# Mutations in an antibody Fv against a DUF6504 protein

The target was a DUF6504 domain-containing protein from Bacillota.

Target sequence: MRLVDRPISVAAPGGRPAAFTWRGRTLTVGAVLEVWADTGEWWRGEPEKIFYRLTAAGGLYELYFEPSSAGWHLYKVYD

Starting Fv, with VH and VL each numbered sequentially: VH: EVQLVESGGGLVQPGGSLRLSCAASGFTISDDYMHWVRQAPGKGLEWVASIYAGASVTYYADSVKGRFTISADTSKNTAYLQMNSLRAEDTAVYYCAREKVGSYSGNGMDYWGQGTLVTVSS VL: DIQMTQSPSSLSASVGDRVTITCRASQSFFIVVAWYQQKPGKAPKLLIYSNSLLQSGVPSRFSGSRSGTDFTLTISSLQPEDFATYYCQQTFHALNGPYTFGQGTKVEIK

This is the structural model for those sequences.
Amino acid sequence: MRLVDRPISVAAPGGRPAAFTWRGRTLTVGAVLEVWADTGEWWRGEPEKIFYRLTAAGGLYELYFEPSSAGWHLYKVYD
Amino acid sequence: EVQLVESGGGLVQPGGSLRLSCAASGFTISDDYMHWVRQAPGKGLEWVASIYAGASVTYYADSVKGRFTISADTSKNTAYLQMNSLRAEDTAVYYCAREKVGSYSGNGMDYWGQGTLVTVSS
Amino acid sequence: DIQMTQSPSSLSASVGDRVTITCRASQSFFIVVAWYQQKPGKAPKLLIYSNSLLQSGVPSRFSGSRSGTDFTLTISSLQPEDFATYYCQQTFHALNGPYTFGQGTKVEIK
Repeated sequence: MRLVDRPISVAAPGGRPAAFTWRGRTLTVGAVLEVWADTGEWWRGEPEKIFYRLTAAGGLYELYFEPSSAGWHLYKVYD
Repeated sequence: EVQLVESGGGLVQPGGSLRLSCAASGFTISDDYMHWVRQAPGKGLEWVASIYAGASVTYYADSVKGRFTISADTSKNTAYLQMNSLRAEDTAVYYCAREKVGSYSGNGMDYWGQGTLVTVSS
Repeated sequence: DIQMTQSPSSLSASVGDRVTITCRASQSFFIVVAWYQQKPGKAPKLLIYSNSLLQSGVPSRFSGSRSGTDFTLTISSLQPEDFATYYCQQTFHALNGPYTFGQGTKVEIK
């Protein structure tokens, strides 16, 4: 497992990641295994981050979405 | 320069079928989202269907689910809308539009075609 | 499905006025909104994306903002060329959602 935490391009039609681009290569998501939220401003109901653990190209990855910026990051790569 | 050109509109009887085409240039359609949006005469915009061809993911408005099929031929850089079981309420100008994939979601439809008219009438 | 309720349905304003158009989402969480301008006989034009980011080539008098379930398009000083119909659109929902448009707001210049 490697911590990356870098912005990446993500295709998420309907709100679920379907592909992302990492190191110049577009990886198609095989399965979304788990979705969870970090804690956030509970009085507003928005978490700070929404995490996705998923498979792509035979590997395991974690992405997150930040509602405040509408931005995506690659968080972890599992080897 | 990004361009989108719709074609295939016309007059069709209720229950009939039409296939719309959206030829894209200036970008690769499998890299981005492609959308169909329609507008009935004198009415507002209505989203119809979307595709992310990079992963063969499609989405449909409830009003067209089961009757319309969005697809893409990446070798021709063209998106399609197959419309079956057409009804009078499907009469509209149909636009295709592109939405960029990037590090943000919600980039909006930044390029639109000119539209193609579909008239469903007996 | 997410419902986007746009108000007002129409308005009349003078050149130089500040104009505000509101789009209310049935859910506030995980929604990203875009704003479009459409003139008669033309395809829509993207103005604002990701709630508040200005599309390239769009005049800075246009701005977008969010407060809870309310998404707002503001024209700080209305110009004659701003006569058009404006639409909001849900462009993203992080968990689930279609690409729903609001009903539109027609802006007439007096």

All structures and binding outcomes below were computed rather than measured.

## The VH loops

Applied to the starting Fv, the initial baseline, VH G102F was predicted to be highly detrimental to binding. This CDR-H3 glycine had formed a backbone-to-backbone hydrogen bond with target V10. The candidate could not be placed reliably, possibly because such a close approach left no room for a ring.

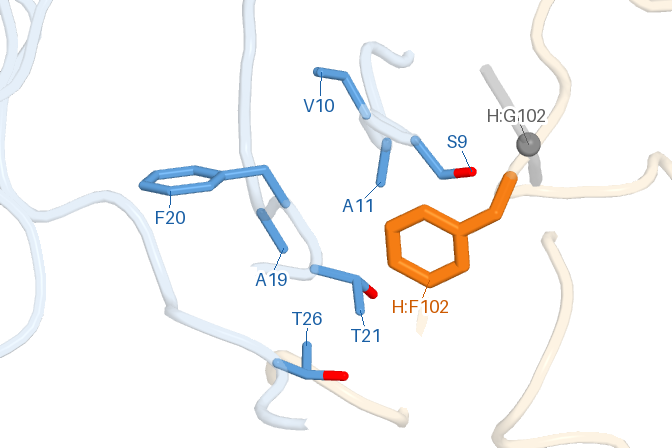
VH G102F near target S9, V10 and A11, with the old residue in gray, the new in orange and the target in blue. In every panel, a dashed line is a polar contact in that particular model; the description keeps to bonds found in a majority of the models.

In our computational screen, VH Y33N was predicted to weaken binding. The CDR-H1 tyrosine had rested against target A11, A12 and P13 and hydrogen-bonded to the A12 backbone. No dependable complex emerged with asparagine, which was probably too short to do both jobs.

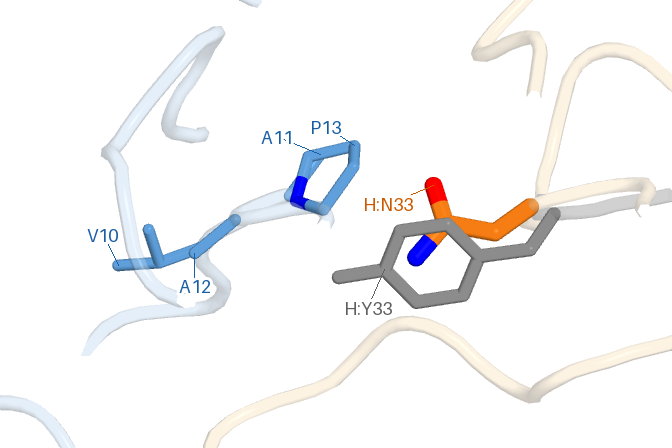
VH Y33N beside target A11, A12 and P13.

With VH Y52V/S105E, recognition of the target was expected to deteriorate sharply. VH Y52 had covered target A11, P13 and A19, while VH S105 had hydrogen-bonded to target W72 and, through its backbone, to target A70. The new arrangement was uncertain, and neither mutation could be blamed alone.

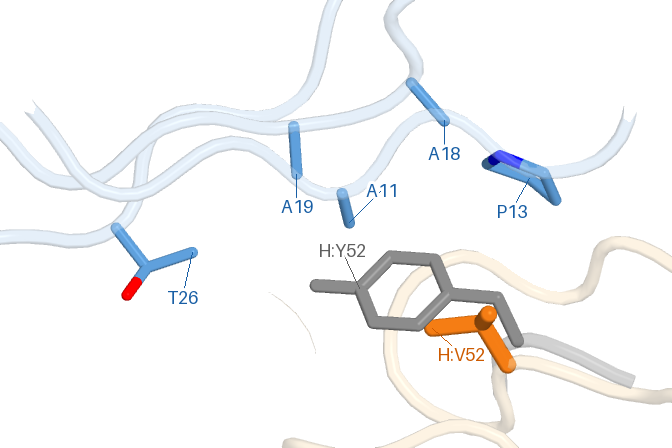
VH Y52V, overlaid on the baseline pose, near target A11, P13 and A19.

VH V101I was predicted to be detrimental to binding. The valine had sat against target A11, next to the backbone pairing at VH G102. An extra carbon may have crowded that junction, although the isoleucine's contacts could not be established.

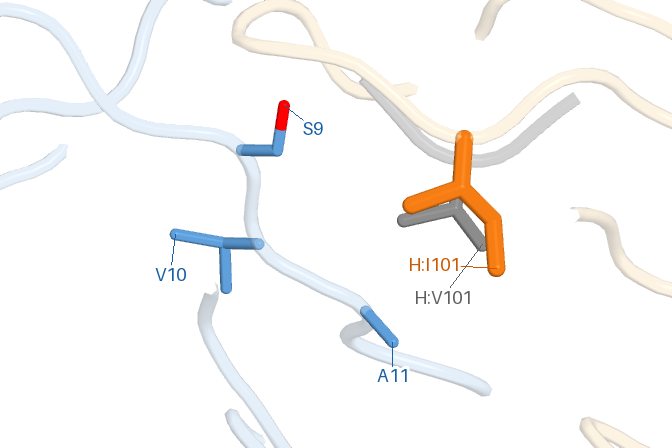
VH V101I alongside target S9, V10 and A11.

The screen predicted that VH Y52R would greatly weaken binding. The candidate had no well-defined placement. A flexible, charged arginine was presumably a poor substitute for the CDR-H2 ring on the nonpolar patch of target A11, P13 and A19.

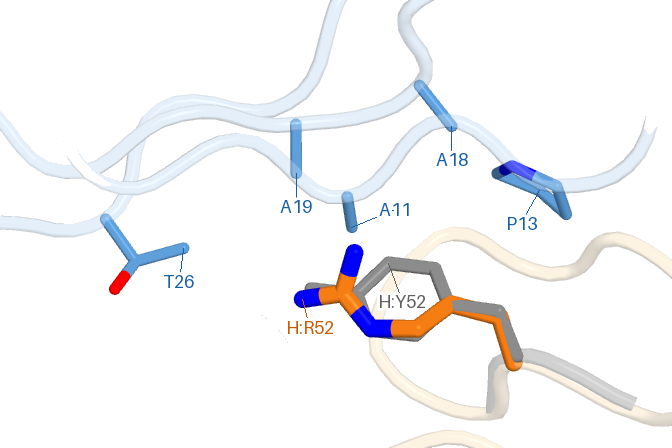
VH Y52R, superimposed on the baseline pose, with target A11, P13 and A19.

With VH Y104F, recognition was expected to deteriorate severely. The tyrosine had lain along target S69, A70 and G71, and removing only its hydroxyl left the binding mode unresolved. No hydrogen bond had been assigned to that group, so the contacts did not explain the loss.

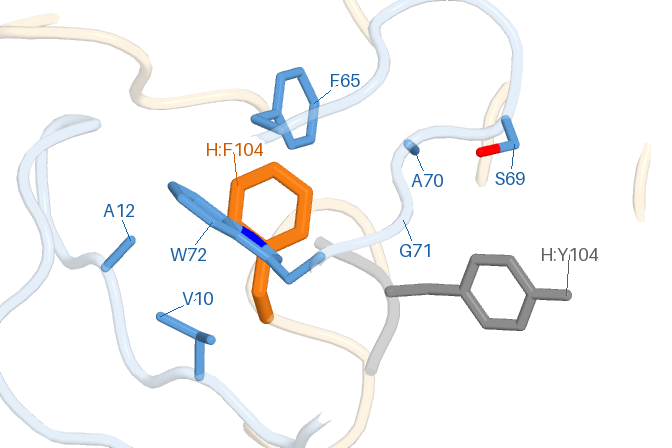
VH Y104F, laid onto the baseline pose, near target S69, A70 and G71.

Applied at the same position, VH Y104W was predicted to be very damaging to binding. Tryptophan kept an aromatic surface but yielded no trustworthy complex. Together with the phenylalanine result, this suggested that the target's S69–G71 segment needed something more specific than aromaticity.

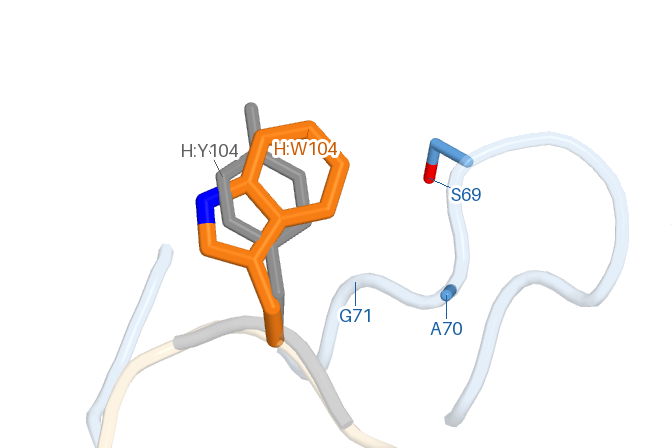
VH Y104W beside target S69, A70 and G71.

In the screen, VH S105N was predicted to weaken binding markedly. Serine had made hydrogen bonds to target A70 and W72, whereas the candidate's contacts were uncertain. Asparagine is also polar, but its larger amide may not have fitted the same space.

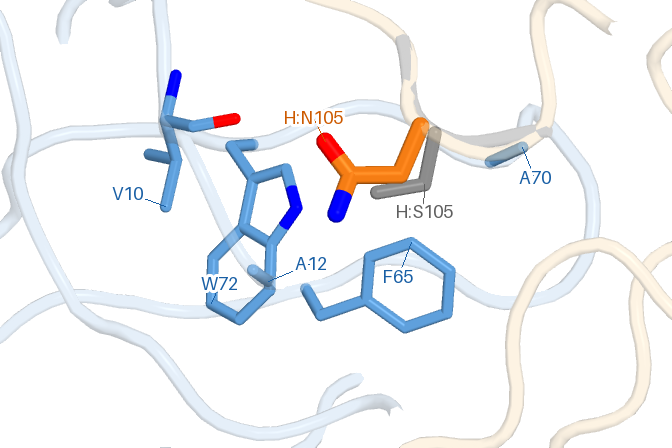
VH S105N among target F65, A70 and W72.

Recognition was expected to deteriorate steeply with VH Y52A. The mutation removed the ring that had covered target A11, P13 and A19, and no reliable complex was obtained. Since both alanine and arginine fared badly, a broad, flat side chain seemed to matter here.

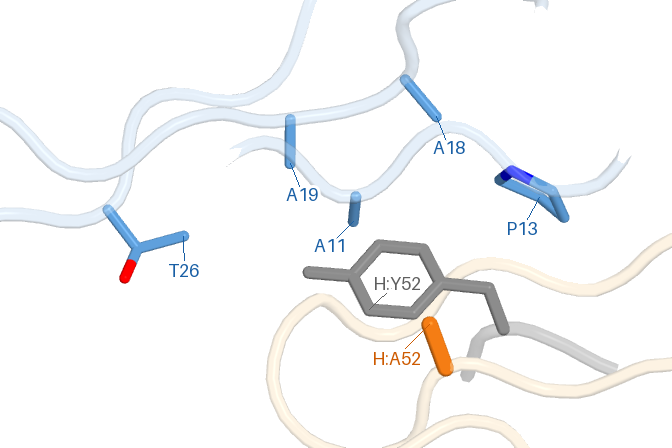
VH Y52A facing target A11, P13 and A19.

Applied to this Fv, VH S105I was predicted to be strongly detrimental to binding. Isoleucine lacked the hydroxyl with which serine could bond to target W72, and its placement was uncertain. Polar and nonpolar replacements had now both failed, consistent with a site suited to a small hydrogen-bonding residue.

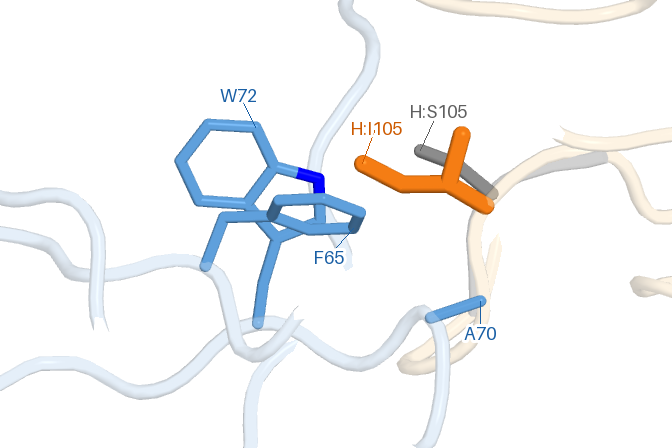
VH S105I near target F65, A70 and W72.

## The VL loops and CDR-H3

Our screen predicted that VL S28N/N96Y would weaken binding. VL S28 had made no persistent contact, and VL N96 had only grazed target G14. The candidate could not be positioned with confidence, and these sparse contacts neither explained the loss nor singled out a mutation.

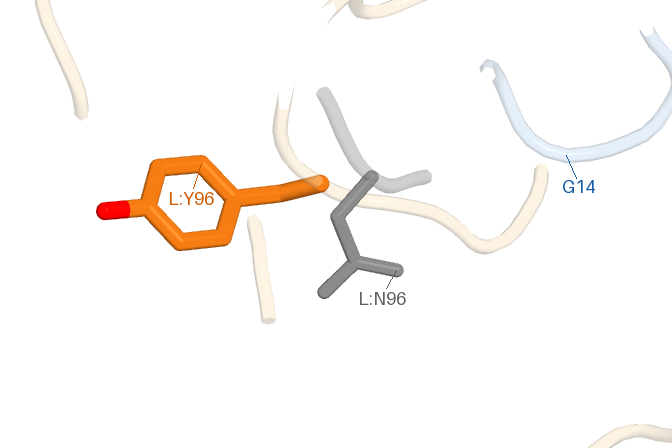
VL N96Y next to target G14.

With VH S103L/VL L95E, recognition was expected to improve, and this candidate became the baseline. VH L103 kept the serine's backbone hydrogen bond with target W72 and added packing against target P7, I8 and S9. VL L95 had brushed target G15 and Y52, whereas the glutamate had no steady partner.

Elsewhere, the VH G102 backbone gained a hydrogen bond to target S9, VH Y104 lost contact with target S69, and the VL A94 backbone lost its bond to target Y52. The leucine's longer reach may have helped, but the two mutations were not tested separately.

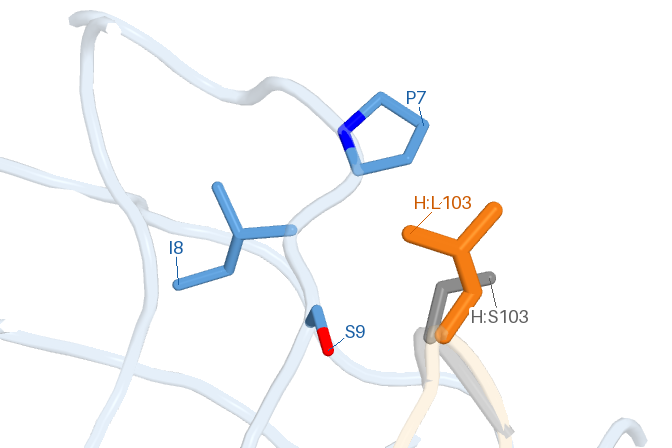
VH S103L alongside target P7, I8 and S9.

Applied to the new baseline, VH Y104E was predicted to be highly detrimental to binding. A carboxylate replaced the ring lying on target A70 and G71, and no credible complex resulted. Charge may have contributed, but could not account for the earlier failures of neutral rings at this position.

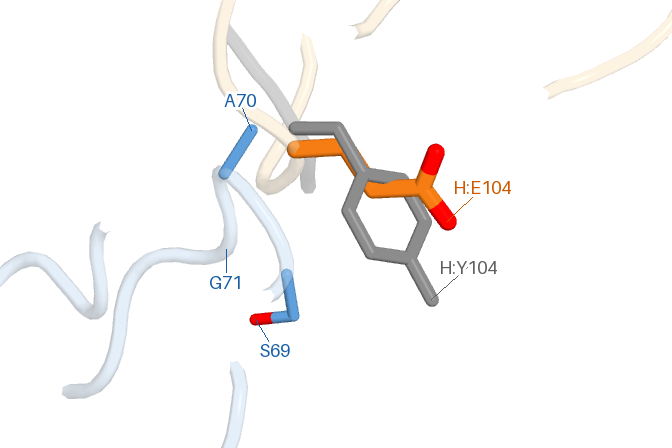
VH Y104E, overlaid on the baseline pose, with target S69, A70 and G71.

In the screen, VL A94V was predicted to strengthen binding, and it was carried forward. In the baseline, this CDR-L3 alanine had only skimmed target G15 and I50. Valine settled against target I50 and F65, suggesting that its branched side chain filled hydrophobic space that a methyl group had left open.

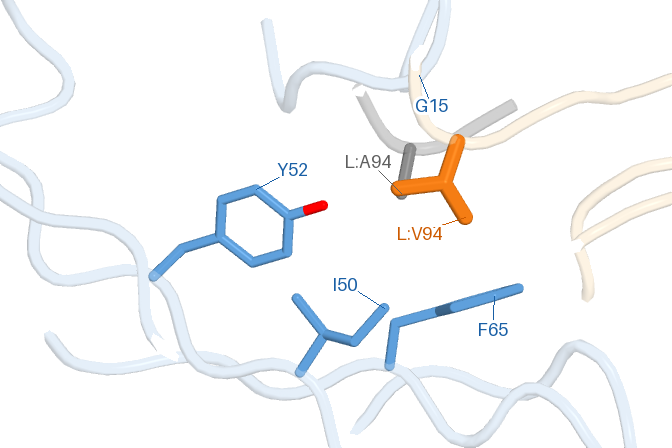
VL A94V among target G15, I50, Y52 and F65.

With VL V32M/S50V, recognition was expected to deteriorate greatly. VL M32 kept the valine's contact with target A70 and extended to target F65 and P67. VL V50 also reached target A70, where serine had made no lasting contact.

VH Y33 gained packing on target A11, as did VL F92 on target W72. However, VH Y52 lost target P13 and A18, and VH Y59 lost its hydrogen bond to the target P13 backbone. Added bulk under VL may have shifted the Fv at the expense of CDR-H2.

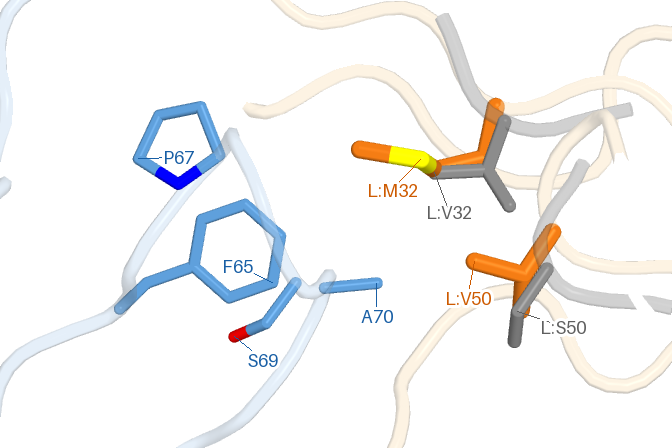
VL V32M/S50V near target F65, P67, S69 and A70.

## Contacts around the target's prolines

Applied to this binder, VH Y59V was predicted to be beneficial for binding, and it joined the baseline. Valine gave up the tyrosine's hydrogen bond to the target P13 backbone but still lay against target P13 and G14. VL G97 and VL Y99 gained hydrogen bonds to the target G14 backbone, and VL F92 gained packing on target W72, while VH Y52 lost target A18. The smaller side chain may have let this target loop settle closer to CDR-L3.

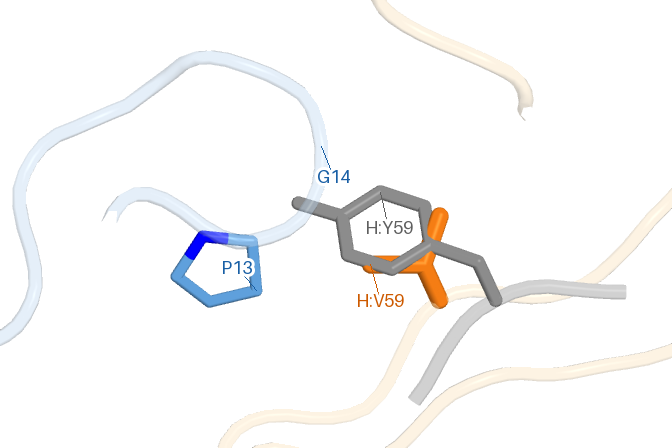
VH Y59V beside target P13 and G14.

The screen predicted that VH L103Q would leave binding about the same, so leucine was retained. Glutamine lost the packing against target P7 and I8 but preserved the backbone hydrogen bond with target W72. That packing therefore seemed dispensable here, which cautioned against crediting it for the earlier paired gain.

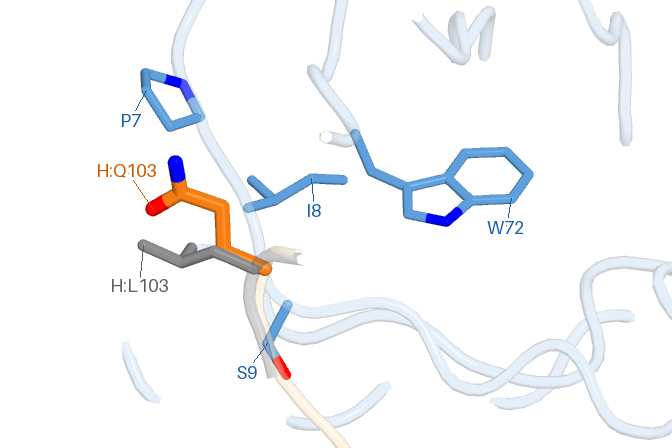
VH L103Q with target P7, I8, S9 and W72.

With VL F30N, recognition was expected to continue essentially unaltered, and the baseline was kept. The CDR-L1 phenylalanine had pressed against target E46, P47 and I50, with a hydrogen bond from its backbone to E46. Asparagine made only glancing contact with those residues and target P67, suggesting that the ring contributed less than its contacts implied.

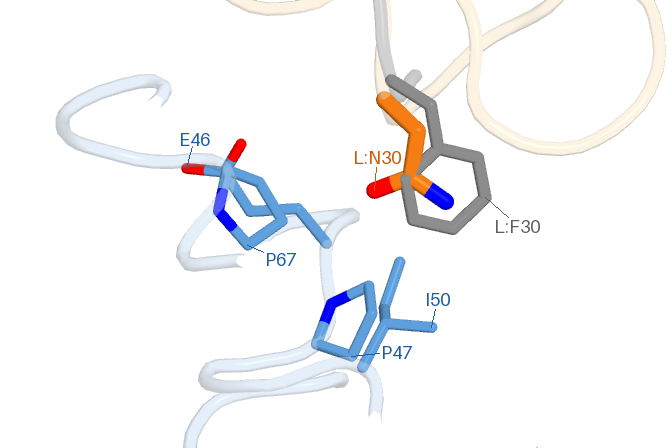
VL F30N near target E46, P47, I50 and P67.

## The whole interface

The best design carried VH Y59V/S103L and VL A94V/L95E. It had a confidently modelled interface and was predicted to bind far better than the starting Fv.

Final sequences: VH: EVQLVESGGGLVQPGGSLRLSCAASGFTISDDYMHWVRQAPGKGLEWVASIYAGASVTVYADSVKGRFTISADTSKNTAYLQMNSLRAEDTAVYYCAREKVGLYSGNGMDYWGQGTLVTVSS VL: DIQMTQSPSSLSASVGDRVTITCRASQSFFIVVAWYQQKPGKAPKLLIYSNSLLQSGVPSRFSGSRSGTDFTLTISSLQPEDFATYYCQQTFHVENGPYTFGQGTKVEIK

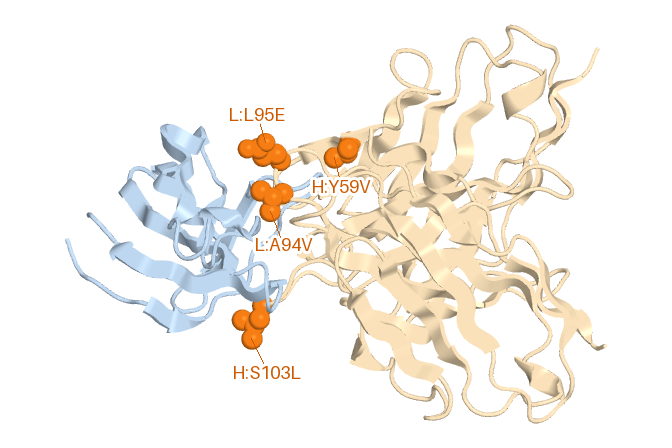
The final complex, with the target in pale blue, the Fv in pale orange and the mutated side chains as orange spheres.

The predictions favored tyrosines at VH 33 and 52 to cover the target's A11–P13 stretch, and CDR-H3 backbone hydrogen bonds to target V10, A70 and W72. Within that loop, they favored valine at VH 101, glycine at 102, tyrosine at 104 and a small, hydroxyl-bearing serine at 105. VH 103 accepted leucine or glutamine, and VL 30 accepted phenylalanine or asparagine. The salt bridge from VL R66 to target E46 and the VL F92 ring on target F65 and W72 appeared in both the starting and final models, but their importance was untested.

Compact hydrophobic side chains were preferred at VL 94, against target I50 and F65, and at VH 59, against target P13 and G14. The predictions argued against enlarging VH 101, 102 or 105, replacing the tyrosines at VH 33, 52 or 104, or adding bulk at VL 32 and 50 together, even where that bulk created new contacts.